Substitutions in a minibinder against an RCK N-terminal domain protein

The target was an RCK N-terminal domain-containing protein from Campylobacterota, and the sequence used may be just one domain of it. The site combined helices, strands and loops in a hydrophobic patch with charged edges.

Target sequence: MRNLSSIADLILKEEDPTSIESYGVDRLKNHIIVLGYGRLGRKICEKLEAASMQYIAIESNIYNVKEAQKQGKNVIFGNAGKKSILESVNIHEASTVIVALDNMEKLHLVCDILEKMAPRAKIVAKVNRFKEKDALIEEFPHYEIVVGTEQVARGMFEASKVCRI

Starting minibinder, 86 residues: MSSKEKLKFATKLIEAMAENNKEVAEDGKKELKKQLKKAEKDGGSDDDKKYKKMLEELLEMLDNFDDDTDEDEIVIFAIMLIIAIN

The two are predicted to dock like this:
């Protein structure tokens, strides 16, 4: 005689929900979420580890995730643009979200989601051009934007202004 | 420091590193050392201990700052500094 309710109870008891907490992700509070684990994201996480900061990174390239996990790094596989992935890293309790994504369209999509899911967190994003920073700040005036490649060139230009004035 | 003053300090220091302006970077290093010394006297909470470690990492990065420092290291410094002044 088959009873689906009894079978479900047996399965649930064998997979005690408390064993899910052994992964430790639900305990994260005041932690740093790093979106992207490419060259920049990996280096940021190394510095966070050196400073004893609690972090978790989200990476969509499964090979990067597997390599990082072999080294004991706090990196999970996922799309940072998905609400369920962000919930899995307890984003509502994060103190900081670092957006180290190379694709501007994906970065903008993620920023739209972060406005809803992490309104209290400090958002730090890296872009390549000052025009990209200007566009992001117009929409997200409270974000901290770091400009990489164009920042170096602009610094040289600003130094030359003294000679013109 | 107010939040506005912290942001101005961070912006100035990041720009100095990007432009290889060693005088402004040294002034920033002196300020970070001052903040670390203050944090050592105030320390006790987990947040205070993390802040001290962040300041120590920032100072180590500044100590290694030279003409060969690449853009990635400057970007990483900027991000770490923004985290520290949160």
């Amino acid at each position: 005689m088959r009873n689906l309710s009894s079978i479900a109870d047996l399965i649930l008891k064998e997979e005690d929900p408390t064993s899910i907490e052994s992964y430790g992700v639900d305990r994260l509070k005041n932690h740093i979420i790093v979106l992207g684990y490419g060259r920049l994201g990996r280096k940021i996480c190394e510095k966070l580890e050196a400073a004893s900061m609690q972090y978790i990174a989200i990476e969509s390239n499964i090979y990067n995730v597997k390599e990082a996990q072999k080294q004991g790094k706090n990196v999970i596989f996922g799309n940072a643009g998905k609400k369920s992935i962000l919930e899995s890293v307890n984003i509502h309790e994060a103190s900081t979200v670092i957006v180290a994504l190379d694709n501007m369209e994906k970065l903008h999509l993620v920023c739209d989601i972060l406005e809803k899911m992490a309104p209290r967190a400090k958002i730090v994003a890296k872009v390549n051009r000052f025009k990209e920073k200007d566009a992001l700040i117009e929409e997200f005036p409270h974000y901290e934007i770091v400009v990489g490649t164009e920042q170096v060139a602009r610094g040289m230009f600003e130094a030359s202004k003294v000679c013109r004035i | 420091m107010s939040s506005k003053e912290k942001l101005k300090f961070a912006t100035k220091l990041i720009e100095a590193m990007a432009e290889n302006n060693k005088e402004v970077a040294e002034d920033g290093k002196k300020e970070l050392k001052k903040q670390l010394k203050k944090a050592e006297k105030d320390g006790g909470s987990d947040d205070d201990k993390k802040y001290k470690k962040m300041l120590e990492e920032l100072l180590e990065m500044l100590d290694n700052f030279d003409d060969d420092t690449d853009e990635d290291e400057i970007v990483i410094f900027a991000i770490m500094l923004i985290i520290a002044i949160n």

The binder's fourth helix lay across target L40, I44, I98, V124 and V146, while its third helix met the target between K47 and M53. All structures and binding outcomes here came from computation, and none was measured. Each variant was made from the current lead, meaning the best design so far. Residues belong to the binder unless marked as the target's.

The first variant was I82L/I83L, in the fourth helix, where I82 rested on target V124 and E144, and I83 on target I32. Predicted binding was about the same, so the starting design stayed. L82 kept target E144 and made a backbone hydrogen bond to target K122, while L83 moved to target T96 and I98. Leucine apparently traded one set of contacts for a comparable one.

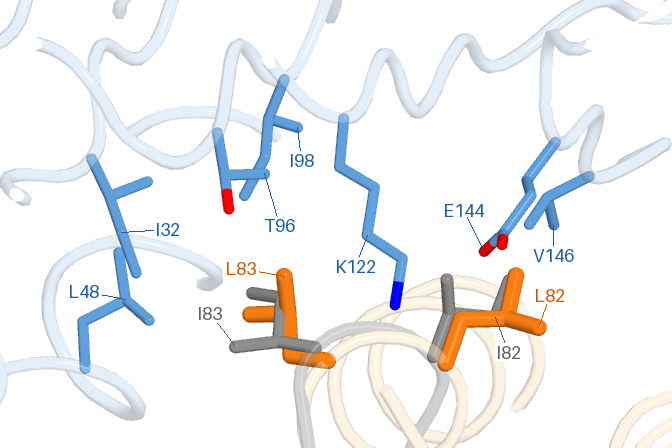
I82L/I83L near target I32, T96, I98, K122 and E144, with old side chains gray, new ones orange and target residues blue. Here and below, any dashes link polar atoms that lie close in one sampled model; the text follows the consensus of the predictions, so the two can differ.

E71F replaced a fourth-helix glutamate that touched target G148, T149 and V152 and hydrogen-bonded to the backbone of target T149. The result was a poorer predicted binder. F71 lay against target T149, V152 and A153, but its ring could not form the hydrogen bond, and the packing may not have compensated.

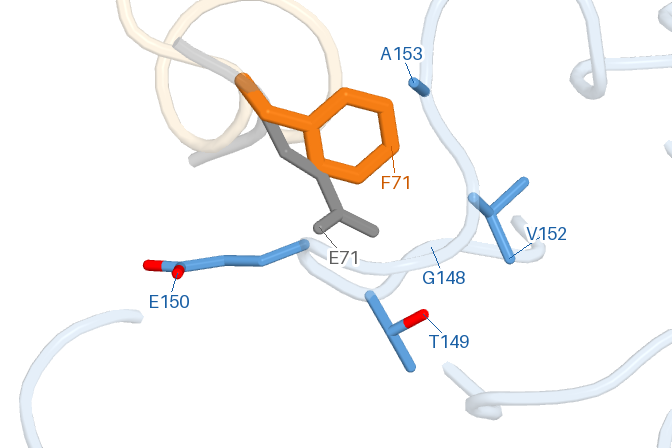
E71F beside target G148, T149, V152 and A153.

In E19R/D70L, the first-helix E19 had no consistent target contact, and the loop residue D70 only grazed target R39. This was a far poorer predicted binder. It could not be placed reliably on the target, leaving no contacts to interpret. Removing two acidic groups may have been unfavorable for a site with a basic edge.

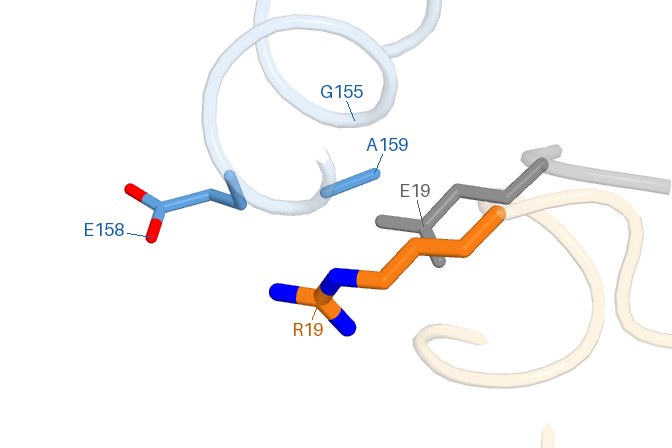
E19R overlaid on the earlier design's pose, with target G155, E158 and A159.

L7Q/I83V changed a first-helix leucine that brushed target E144 and the isoleucine against target I32. It gave a better predicted binder and became the current lead. Q7 hydrogen-bonded to target E144, while the smaller V83 only skimmed target I32, T96 and I98. An amide plausibly suited the neighboring carboxylate better than leucine did, though either substitution could have supplied the gain.

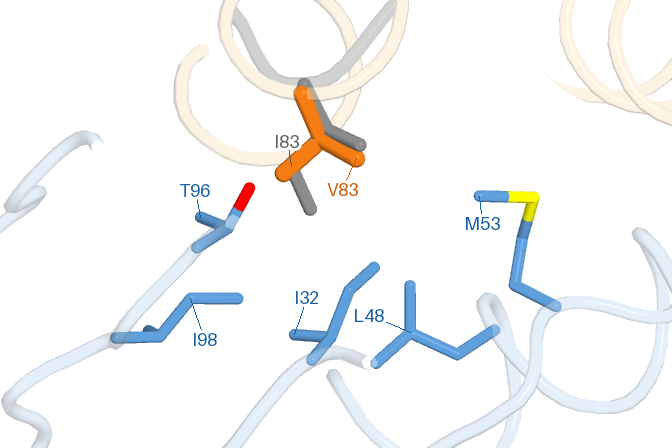
I83V among target I32, T96 and I98.

Next came A78P/M80Y in the fourth helix, where A78 sat on target V146 and M80 against target K47 and L48. The pair made a poorer predicted binder. Both residues kept their partners, and Y80 added a hydrogen bond to the backbone of target K47, but among other rearrangements V75 lost target V146. Proline may have distorted the helix, or the rigid ring may have fitted less well than methionine.

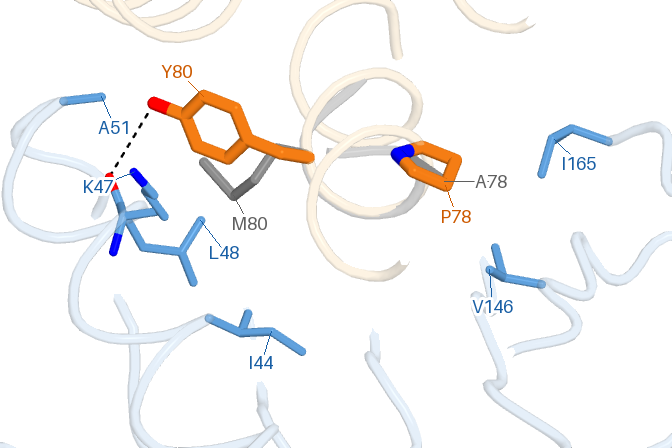
A78P/M80Y with target K47, L48 and V146.

K50E/E57D altered the third helix, where K50 contacted target M53 and E57 target A50. The current lead remained the better predicted binder. E50 touched target S52 and M53, and D57 formed a salt bridge with target K47, but K53 lost its packing against target S52, as did A18 against target Q151. Those losses may have outweighed the new ion pair.

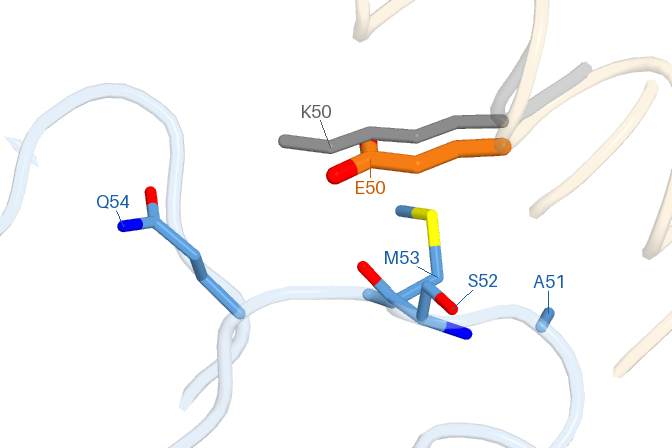
K50E next to target S52 and M53.

E19L/E57Q replaced two glutamates, E19 now lightly touching target R154 and G155, and E57 resting on target A50. The variant was neither a better nor a poorer predicted binder and was not kept. L19 had no lasting contact, and Q57 met target A50 and A51, suggesting that neither negative charge was essential in this design.

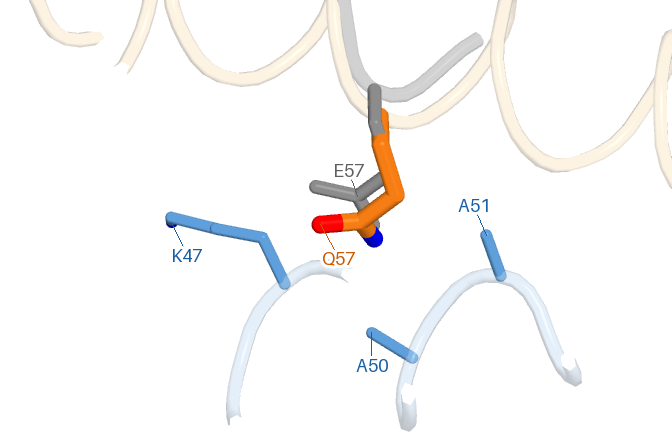
E57Q near target K47, A50 and A51.

D72T/V75L changed two fourth-helix residues: D72 formed salt bridges with target R39 and K43, and V75 nestled against target L40 and V146. A far poorer predicted binder resulted. T72 touched target R39 without a charge to offer, L75 shifted to target K126 and G148, and Q7 lost its hydrogen bond, although D70 picked up a salt bridge to target R39. Lost charge pairing, extra bulk at position 75, or both could have been responsible.

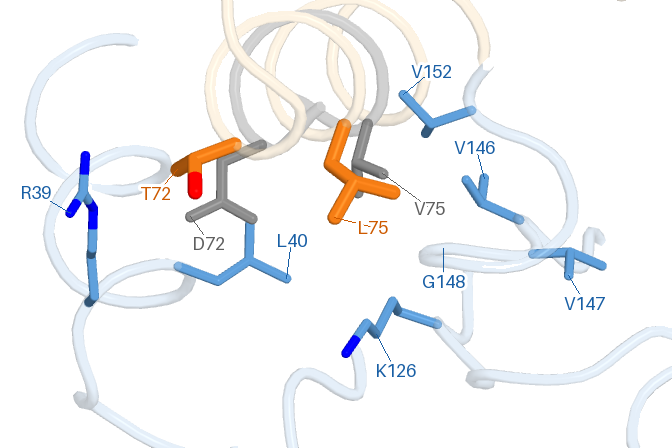
D72T/V75L with target R39, L40, K126, V146 and G148.

E73D shortened a fourth-helix glutamate that was only just in contact with target K43. Predicted binding was essentially unchanged, and the current lead stayed. D73 made the same marginal contact with the same charge, which probably explained the small effect.

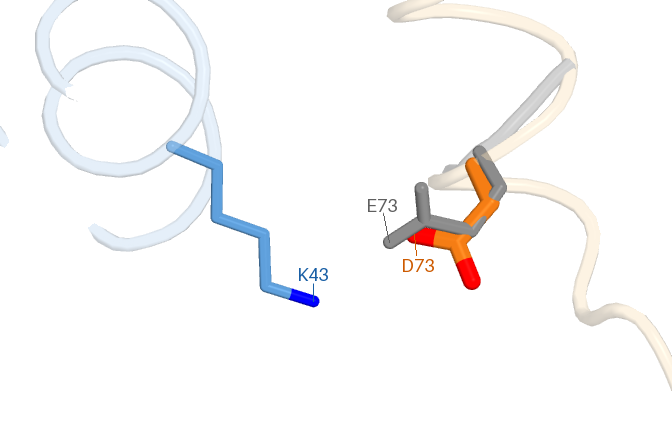
E73D beside target K43.

E71Y replaced the glutamate that, in the current lead, lay against target T149 and V152. This variant was a better predicted binder and was carried forward. Y71 settled on the target loop at G148 and T149. Elsewhere, E57 gained a salt bridge to target K47 and D72 lost its bridge to target K43. Since phenylalanine had fared worse on the starting design, a ring alone seemed insufficient. The hydroxyl may have suited this partly polar edge, although no hydrogen bond from it to the target appeared.

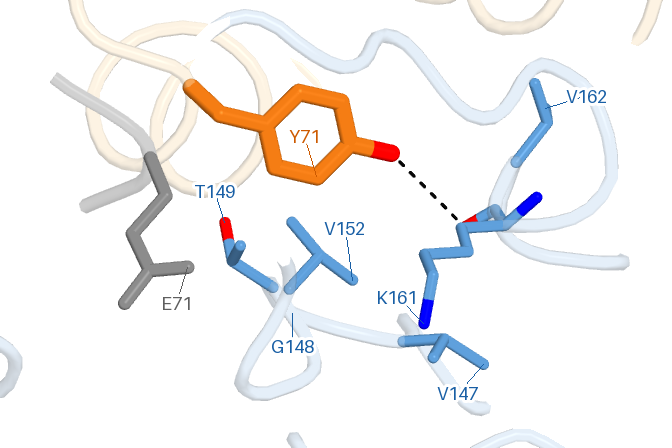
E71Y near target G148, T149 and V152.

A78S/I82K put polar side chains where A78 met target V146 and I82 met target V124, E144 and I165. It was a poorer predicted binder than the current lead. S78 kept its contact, and K82 made a salt bridge to target E144 and a backbone hydrogen bond to target K122. However, the binder shifted, separating V75 from target V146, I79 from target V124 and N86 from target K122. The polar bonds apparently did not repay the lost packing.

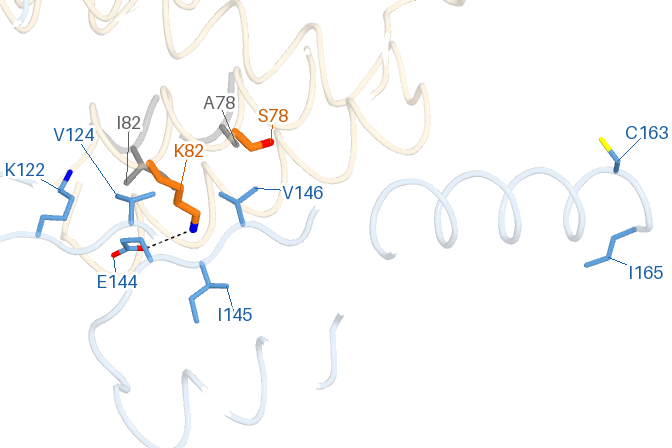
A78S/I82K with target K122, V124, E144 and V146.

In I14N/E73D, the first-helix I14 had leaned on target V162 and I165, and E73 by now formed a salt bridge with target K43. The combination was a better predicted binder and took over as the current lead. N14 had no persistent target contact, and D73 kept the bridge. Meanwhile Y71 gained target E150, V75 gained target G148, and N86 hydrogen-bonded to target T96. Releasing the first-helix contact may have let the fourth helix seat better. E73D alone had been neutral, but that was before Y71 was present, so the credit could not be assigned firmly.

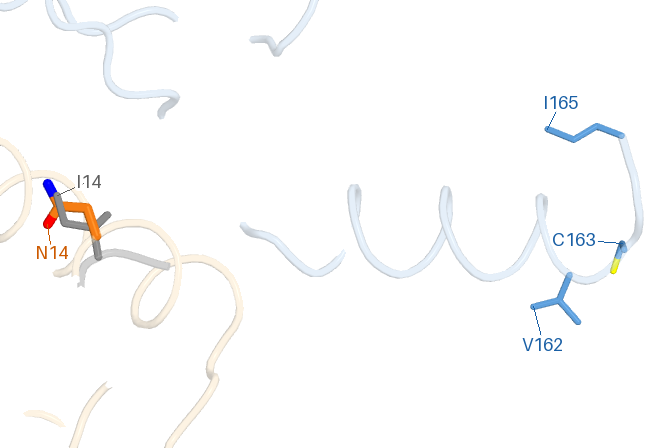
I14N with target V162, C163 and I165.

A18I/V75T enlarged a first-helix alanine that grazed target Q151 and replaced the valine lying on target V146 and G148. This made for a poorer predicted binder. I18 only brushed target R154, T75 kept target G148 but lost target V146, and the N86 hydrogen bond disappeared. Threonine has nearly the shape of valine, but its hydroxyl probably suited the nonpolar surface less well.

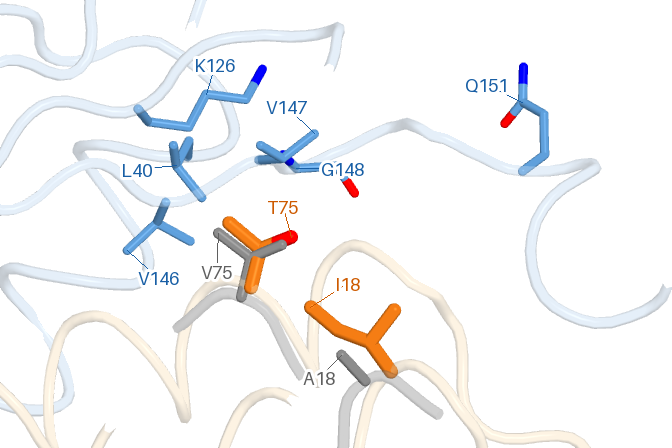
A18I/V75T near target V146, G148 and Q151.

E19D/V75T paired the same valine substitution with a shortening of E19, which had no regular partner on the target. It too was a poorer predicted binder. D19 stayed out of contact, and T75 made only glancing contacts, including with target L40, V146 and G148. Two setbacks sharing V75T pointed toward the threonine, although it was never tested alone.

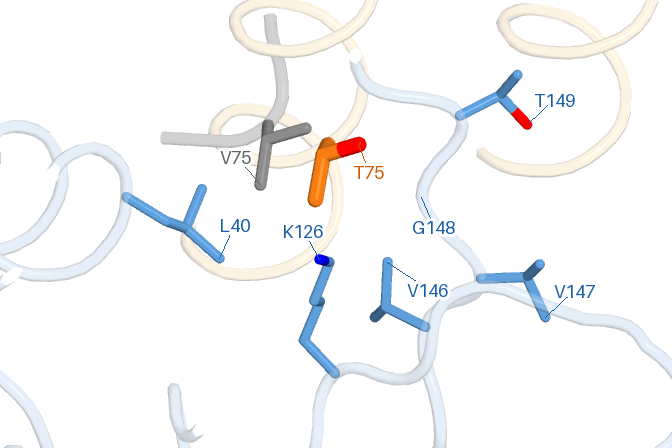
V75T among target L40, K126, V146 and G148.

M80F replaced the methionine lying against target K47 and L48. The variant came out a far poorer predicted binder. No dependable binding arrangement emerged, so contacts could not explain the drop. Together with the earlier variant containing M80Y, it suggested that this spot accommodated a flexible chain better than an aromatic ring.

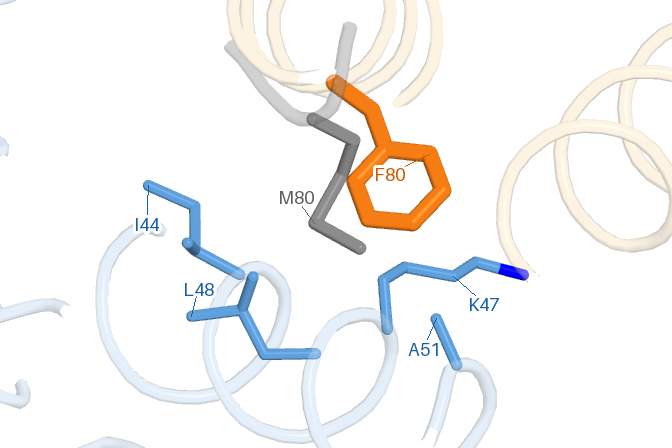
M80F with target I44, K47, L48 and A51.

The best design overall carried L7Q/I14N/E71Y/E73D/I83V. It was a far better predicted binder than the starting design, with a confidently modelled interface.

Final sequence: MSSKEKQKFATKLNEAMAENNKEVAEDGKKELKKQLKKAEKDGGSDDDKKYKKMLEELLEMLDNFDDDTDYDDIVIFAIMLIVAIN

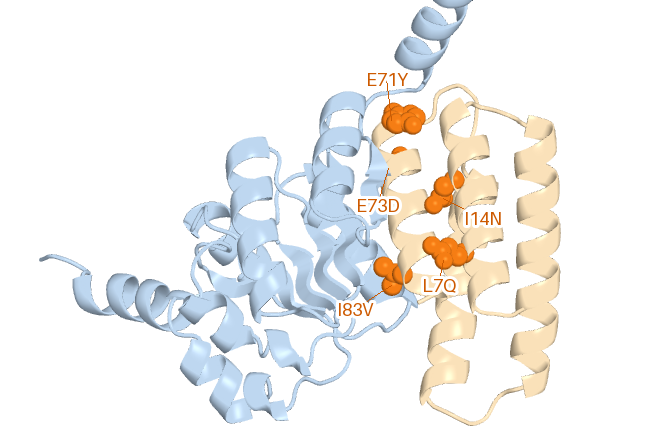
The final complex, with the target pale blue, the binder pale orange and side chains that differ from the start as orange spheres.

For this target, the predictions favored a binder helix with a nonpolar face of moderately sized side chains. V75 and A78 covered target V146, I76 met target L40 and K43, I79 reached target I44, I98, V124 and V146, and M80 lay on target K47 and L48. Aliphatic residues at 82 and 83 completed that face, with some latitude in shape. The third helix added K50, K53 and M54 around target A51 to M53, and M61 on target K47.

At the edges, the favored design placed acidic D72, D73 and E57 opposite target R39, K43 and K47 respectively, tyrosine at 71 on the target G148 to E150 loop, and N86 by target T96 and K122. It also carried polar amides at 7 and 14, each introduced alongside another substitution. The predictions argued most directly against phenylalanine at 80 or 71. Paired substitutions also cautioned against threonine or leucine at 75, proline or serine at 78, lysine at 82, and removing the acids at 70 or 72. An added salt bridge or hydrogen bond was generally not favored when it came at the cost of hydrophobic packing around target V146.